The starting design is a 72-residue helical minibinder. Its target is the barrel-sandwich domain-containing membrane fusion protein of an RND efflux pump from Ereboglobus.

Target sequence: MLETAEADERPISEERSATAYIFATSPKILASALVPESQAAGYSNAIYRGAKLLRIDRVTDSATRMTELIFELDDSSSQTKPEPGNFVTFPVSSPPRTTLVVPRSAVLETATNKIVYVVNGNGYLRTVVQTGIRSADYIEITDGLYAGDIVVTSPVEQLWLSELRLTKGGGHSH

Starting design: DAERDQRFQRIAGEVYEALPPEQREAYLIYVRRMERNMDLFDGMSEEALRKAFQIKRRQLAAQLEAVLARRR

The two are predicted to dock like this:
Amino acid sequence: MLETAEADERPISEERSATAYIFATSPKILASALVPESQAAGYSNAIYRGAKLLRIDRVTDSATRMTELIFELDDSSSQTKPEPGNFVTFPVSSPPRTTLVVPRSAVLETATNKIVYVVNGNGYLRTVVQTGIRSADYIEITDGLYAGDIVVTSPVEQLWLSELRLTKGGGHSH
Amino acid sequence: DAERDQRFQRIAGEVYEALPPEQREAYLIYVRRMERNMDLFDGMSEEALRKAFQIKRRQLAAQLEAVLARRR
């Protein structure tokens, strides 16, 4: 039994974590992370839990090319007692943005590309896609689909295997 | 404000003078970063501020070594 879903525009956020070194504990708990300059933009609008971004110091020198992020940490995020020199890790999520997504189960990664099967009349059209960020349930499609396309979500691998047998024996479009 | 700046510069200088010469370049990069964000250190004791300088120096020194090794 084939299951399908509609490719649709919806809000999506990427979840990750950040790690910072504590350098002060009074009067505030302050921590610092050094990230490549190319990654700094992703932190300016991010959503933090247990921490607050106070500063993005984008001034770099030729030796490091690193951007410093300075955080204030929440007292309740402490284990026994925060100590200068220890590191902490806390959740970070990207700001939600509305973009074209499909359920993660719809995308099959082959050795060379990523594919989706689009319902097309009485059959299925294997379609190469480019993907972006992903959440727990969805993956962003940056190229290869349009909103409103109906995609197979289960069983995608079986369709792919069936096509391999047919292409070895002859034509496609059964 | 002027009092904050003078305290910051005095402590930064004391740490600088205590460092081996080979560590001073990394320290100055680091001090310049802390100086740009000096308002965040309001209310720290002198002991806490010195420790913050040492901890952030250690953090940066490890990354600076990695960068310089790549440039060879």

The structures here are computed, and every change in binding is a model's judgment of the interface, with nothing measured.

The binder lays its second and third helices across the target's strands and neighboring loops. On helix 2, Arg33 and Arg36 form salt bridges with the target's Asp57, while Asn37, Asp39 and Leu40 gather around the target's Arg55. On helix 3, Ala52, Ile55 and Lys56 meet the target's Phe23. Each design below is compared with the template, the best design so far, which at first is the starting one.

The first design changes leucine 40 to aspartate, and my guess from the model is that this greatly weakens binding. Leu40 rests against the target's Leu54, Arg55 and Ile70, whereas the aspartate variant finds no reliable placement. An acid near an arginine may look attractive, but it probably sheds water at a high cost on this largely greasy patch. Leucine stays.

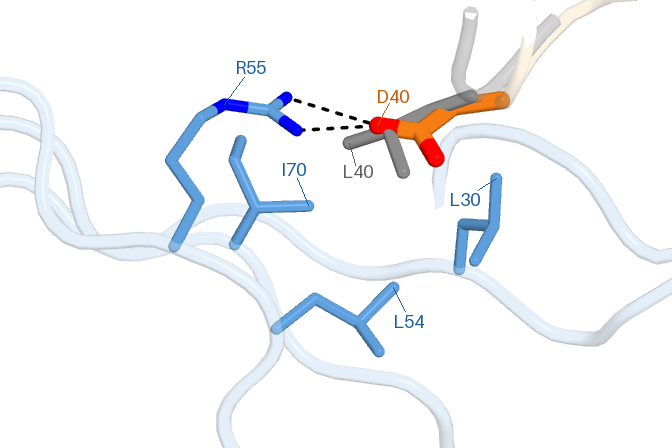
Leucine 40 to aspartate beside the target's Leu30, Leu54, Arg55 and Ile70, with the old side chain gray, the new one orange and target residues blue. In every panel, a dashed line is a polar contact in that particular model; the text follows the consensus of the predictions, so the two can differ.

Changing lysine 56 to asparagine likely disfavors complex formation, and strongly so. The lysine lies along the target's Phe23, hydrogen bonds to its Ser32 and pairs with its Glu68. With asparagine the model cannot settle on a bound arrangement, plausibly because a short, neutral side chain supplies neither the reach nor the charge. The template keeps lysine.

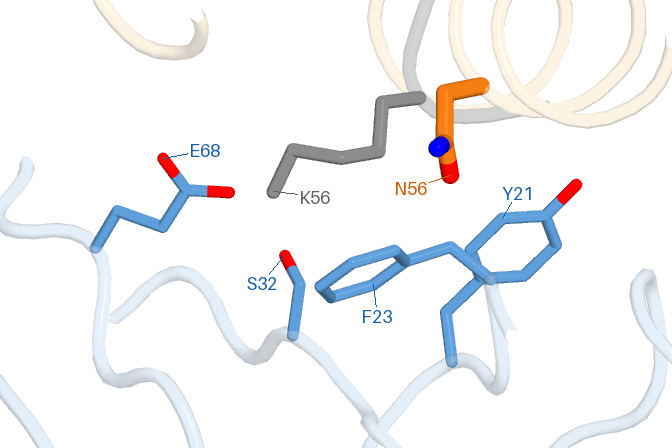
Lysine 56 to asparagine, with the target's Tyr21, Phe23, Ser32 and Glu68.

When alanine 62 goes to glycine, predicted affinity holds. Neither residue makes lasting contact with the target, and although glycine tends to loosen a helix, no clear cost appears here. The template is unchanged.

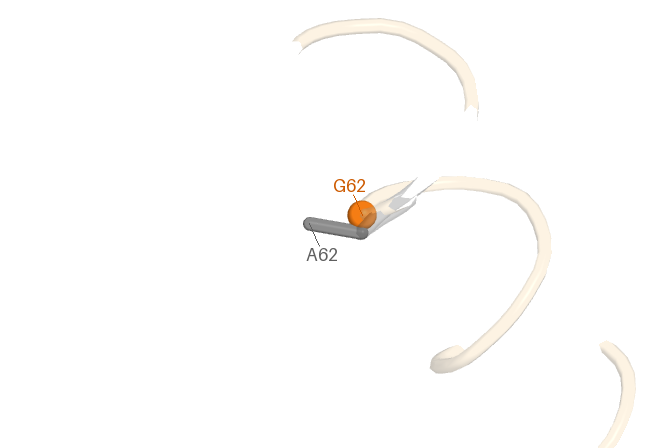
Alanine 62 to glycine, with no target residue near enough to draw.

With alanine 52 to proline and lysine 56 to isoleucine together, modelled binding deteriorates sharply. Both original residues touch the target's Phe23, and the variant has no dependable position on the target. Proline can disrupt a helix and isoleucine cannot form the salt bridge to the target's Glu68, so either could be responsible. Neither is kept.

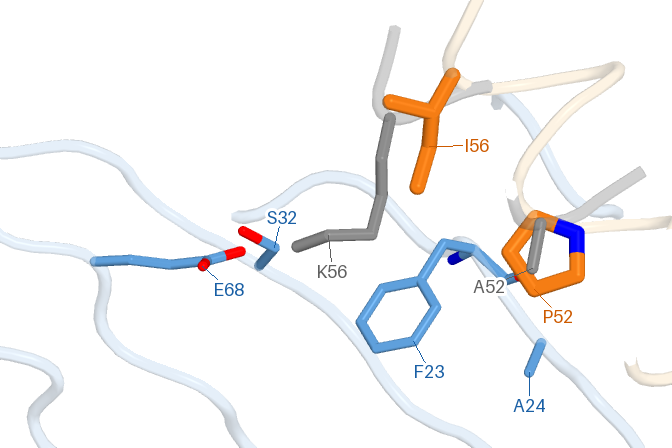
Lysine 56 to isoleucine and alanine 52 to proline, laid onto the earlier design's pose, with the target's Phe23, Ala24, Ser32 and Glu68.

In silico, pairing isoleucine 29 to arginine with asparagine 37 to glutamine should raise affinity. Ile29 touches the target's Asp61, while Arg29 has no stable partner. Asn37 hydrogen bonds to the target's Arg55, whereas the longer Gln37 bonds to its Asp57 and Glu68, still leaning on its Ile70.

Elsewhere, the binder's Arg36 gains a backbone hydrogen bond to the target's Arg55, and the binder's Leu64 and Arg71 pick up contacts at the target's Thr64 and Ala63, respectively. The binder's Arg33 and Lys56 give up some contacts. Glutamine's reach is an appealing explanation, but the two changes are not tested apart. Both enter the template.

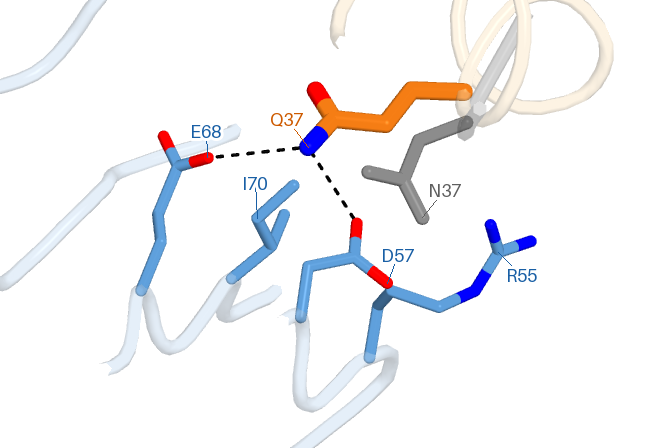
Asparagine 37 to glutamine, with the target's Arg55, Asp57, Glu68 and Ile70.

The next design combines glutamine 37 to asparagine with leucine 64 to glutamine, for a predicted loss of affinity. Asn37 returns to the target's Arg55 and abandons the bonds to its Asp57 and Glu68. Leu64 nestles against the target's Leu34, Thr64 and Met66, contacts that the polar glutamine does not maintain. The binder's Lys56 and Gln59 gain hydrogen bonds to the target's Ser32, apparently too little compensation. Either change could account for the loss, and the template retains Gln37 and Leu64.

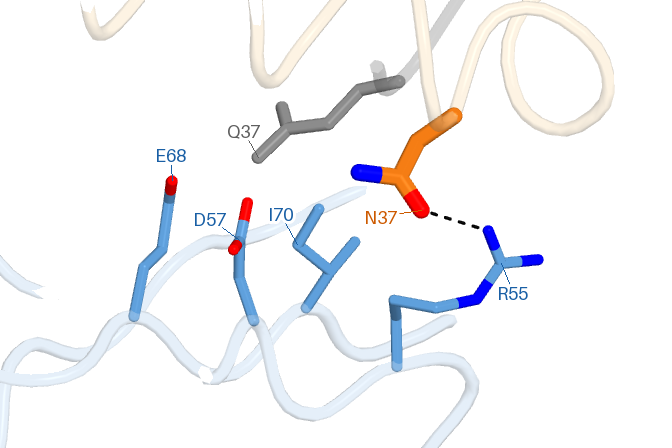
Glutamine 37 to asparagine, with the target's Arg55, Asp57, Glu68 and Ile70.

For aspartate 39 to glutamine, my reading of the prediction is that binding becomes much weaker. Asp39 forms a salt bridge with the target's Arg55, and the glutamine variant yields no trustworthy complex. Glutamine can still hydrogen bond, which suggests that the negative charge is what matters here. Aspartate remains.

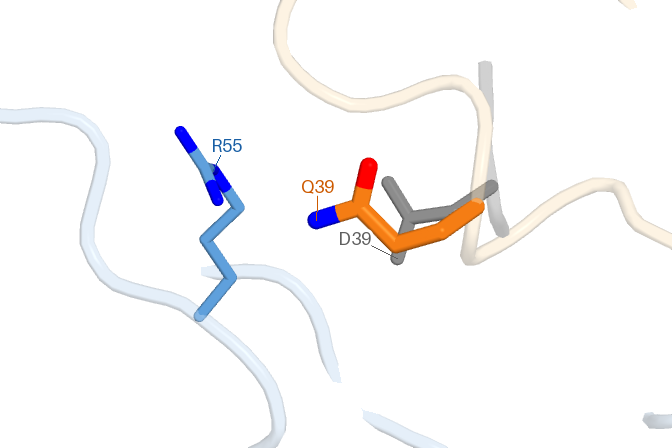
Aspartate 39 to glutamine, with the target's Arg55.

Lysine 56 to arginine, together with leucine 64 to valine, likely disfavors the complex. Arginine preserves the salt bridge to the target's Glu68 and the contact with its Phe23, but misses its Tyr21, which lysine touches in the current template. The shorter valine reaches the target's Thr64 but no longer its Leu34 or Met66. Thinner packing at either site may explain the decline, and both changes are dropped.

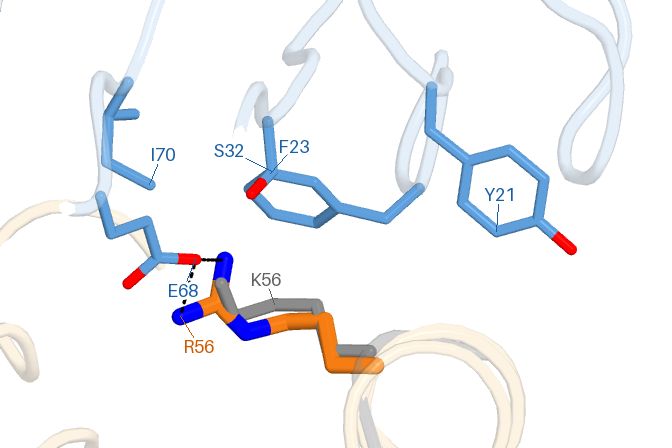
Lysine 56 to arginine, with the target's Tyr21, Phe23, Ser32, Glu68 and Ile70.

After isoleucine 55 to valine, computed affinity is about the same. Valine touches the target's Tyr21, Phe23, Pro84 and Gly85 just as isoleucine does, so the extra carbon seems dispensable. With nothing gained, isoleucine stays.

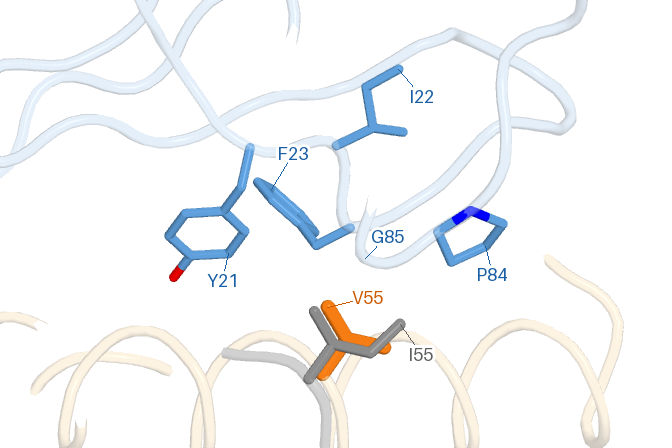
Isoleucine 55 to valine, with the target's Tyr21, Ile22, Phe23, Pro84 and Gly85.

Following alanine 52 to leucine, predicted binding deteriorates severely. Ala52 sits against the target's Phe23, and with leucine the model finds no convincing fit. A larger hydrophobic group helps only where there is room, and this ring probably leaves space for little beyond a methyl. Crowding could also have contributed in the earlier proline design. Alanine is retained.

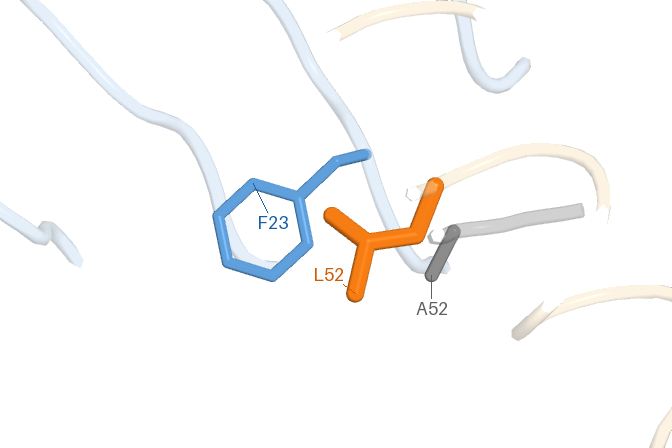
Alanine 52 to leucine, with the target's Phe23.

In the model, leucine 68 to methionine should not appreciably alter affinity. Leu68 touches the target's Ala63 and Thr64, while methionine holds no consistent contact, and the binder's Arg71 also stops resting on that threonine. These contacts near the end of helix 3 appear to contribute little. The template keeps leucine.

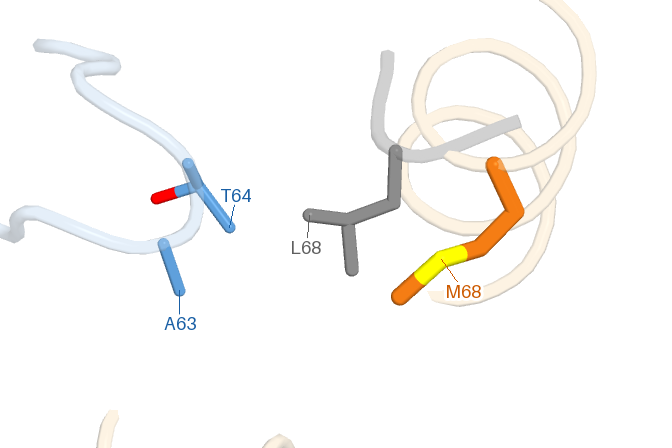
Leucine 68 to methionine, with the target's Ala63 and Thr64.

Changing lysine 56 to phenylalanine gives a large predicted loss of affinity. Lysine runs past the target's Tyr21 and Phe23 to pair with its Glu68, but the phenylalanine variant has no well-defined bound position. A ring might seem suited to aromatic neighbors, yet it leaves the glutamate without this partner. So far, only the positively charged arginine has replaced lysine and kept a credible complex. Lysine stays.

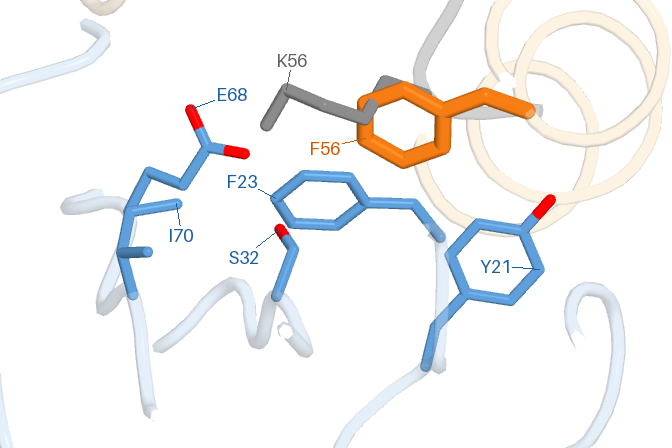
Lysine 56 to phenylalanine, with the target's Tyr21, Phe23, Ser32, Glu68 and Ile70.

Next comes methionine 44 to phenylalanine, which I expect from the model to strengthen binding. Met44, in the loop between helices 2 and 3, touches only the target's Ala24. Phenylalanine keeps that contact and extends to the target's Pro27, Lys28 and Leu30, so its broad ring probably covers nonpolar surface that methionine leaves unused. Farther away, the binder's Gln63 meets the target's Phe87 and the binder's Leu64 meets the target's Asp61. A few contacts lapse, including the bond from the binder's Gln37 to the target's Asp57. Phe44 joins the template.

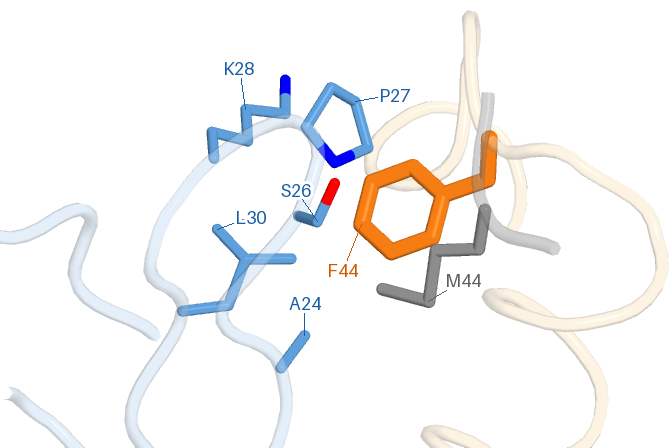
Methionine 44 to phenylalanine, with the target's Ala24, Ser26, Pro27, Lys28 and Leu30.

Valine 15 to isoleucine likely favors complex formation. This position is on helix 1, and neither residue has a persistent contact with the target. The only gain is that the binder's Lys56 rests on the target's Tyr21, so the contacts do not really explain the result. Better packing within the binder is one possibility. Ile15 is carried forward.

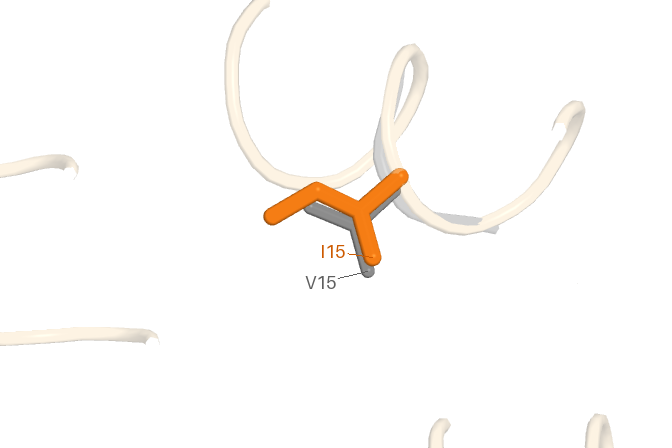
Valine 15 to isoleucine, with no target residue within drawing range.

As a result of lysine 56 to phenylalanine combined with valine 67 to aspartate, predicted affinity falls steeply. Lys56 engages the target's Tyr21, Phe23 and Glu68, and Val67 lies against its Thr64 and Met66. The variant cannot be placed with any certainty. Phenylalanine alone does comparable damage on an earlier template, so the aspartate's share is unknown, though a charge seems ill suited to that nonpolar contact. Neither change is adopted.

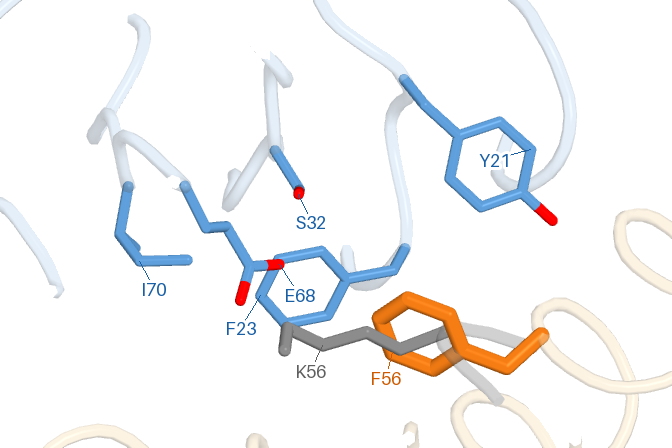
Lysine 56 to phenylalanine, with the target's Tyr21, Phe23, Ser32, Glu68 and Ile70.

The best design overall carries valine 15 to isoleucine, isoleucine 29 to arginine, asparagine 37 to glutamine and methionine 44 to phenylalanine. It is predicted to bind far better than the starting design, with a confidently modelled interface.

Final design: DAERDQRFQRIAGEIYEALPPEQREAYLRYVRRMERQMDLFDGFSEEALRKAFQIKRRQLAAQLEAVLARRR

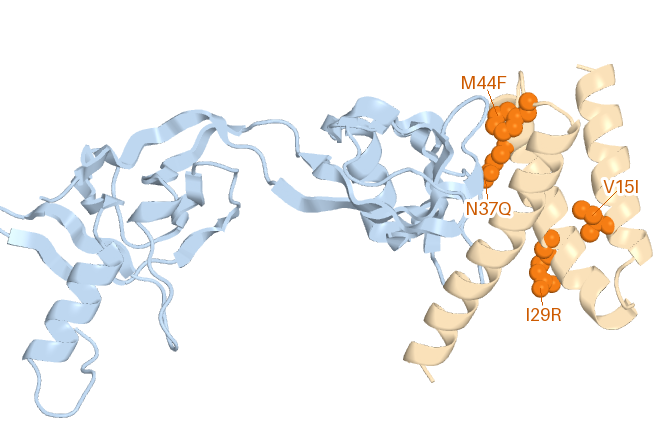
The whole final complex, with the target pale blue, the binder pale orange and side chains that differ from the start as orange spheres.

The predictions favor a binder that matches this target's charges and fits closely on the nonpolar patches between them. On helix 2, that means an acid at position 39 for the target's Arg55 and leucine at 40 for its Leu54 and Ile70. The best design also presents Arg33 and Arg36 to the target's Asp57, though neither is varied, and Gln37 to its Glu68, a change supported only alongside Arg29. In the binder's loop, a large aromatic residue at 44 suits the patch formed by the target's Ala24, Pro27, Lys28 and Leu30.

On helix 3, the predictions favor a small residue at 52 against the target's Phe23, isoleucine or valine at 55, and lysine at 56 to pass the target's aromatic rings and reach its Glu68. Leucine at 64 looks preferable, although it is only replaced in combination with other changes. Binder positions 62 and 68 tolerate the substitutions tried, and isoleucine is favored at 15, away from the interface. The changes to avoid are those that remove the charge at 39 or 56, put an acid at 40, or add bulk at 52.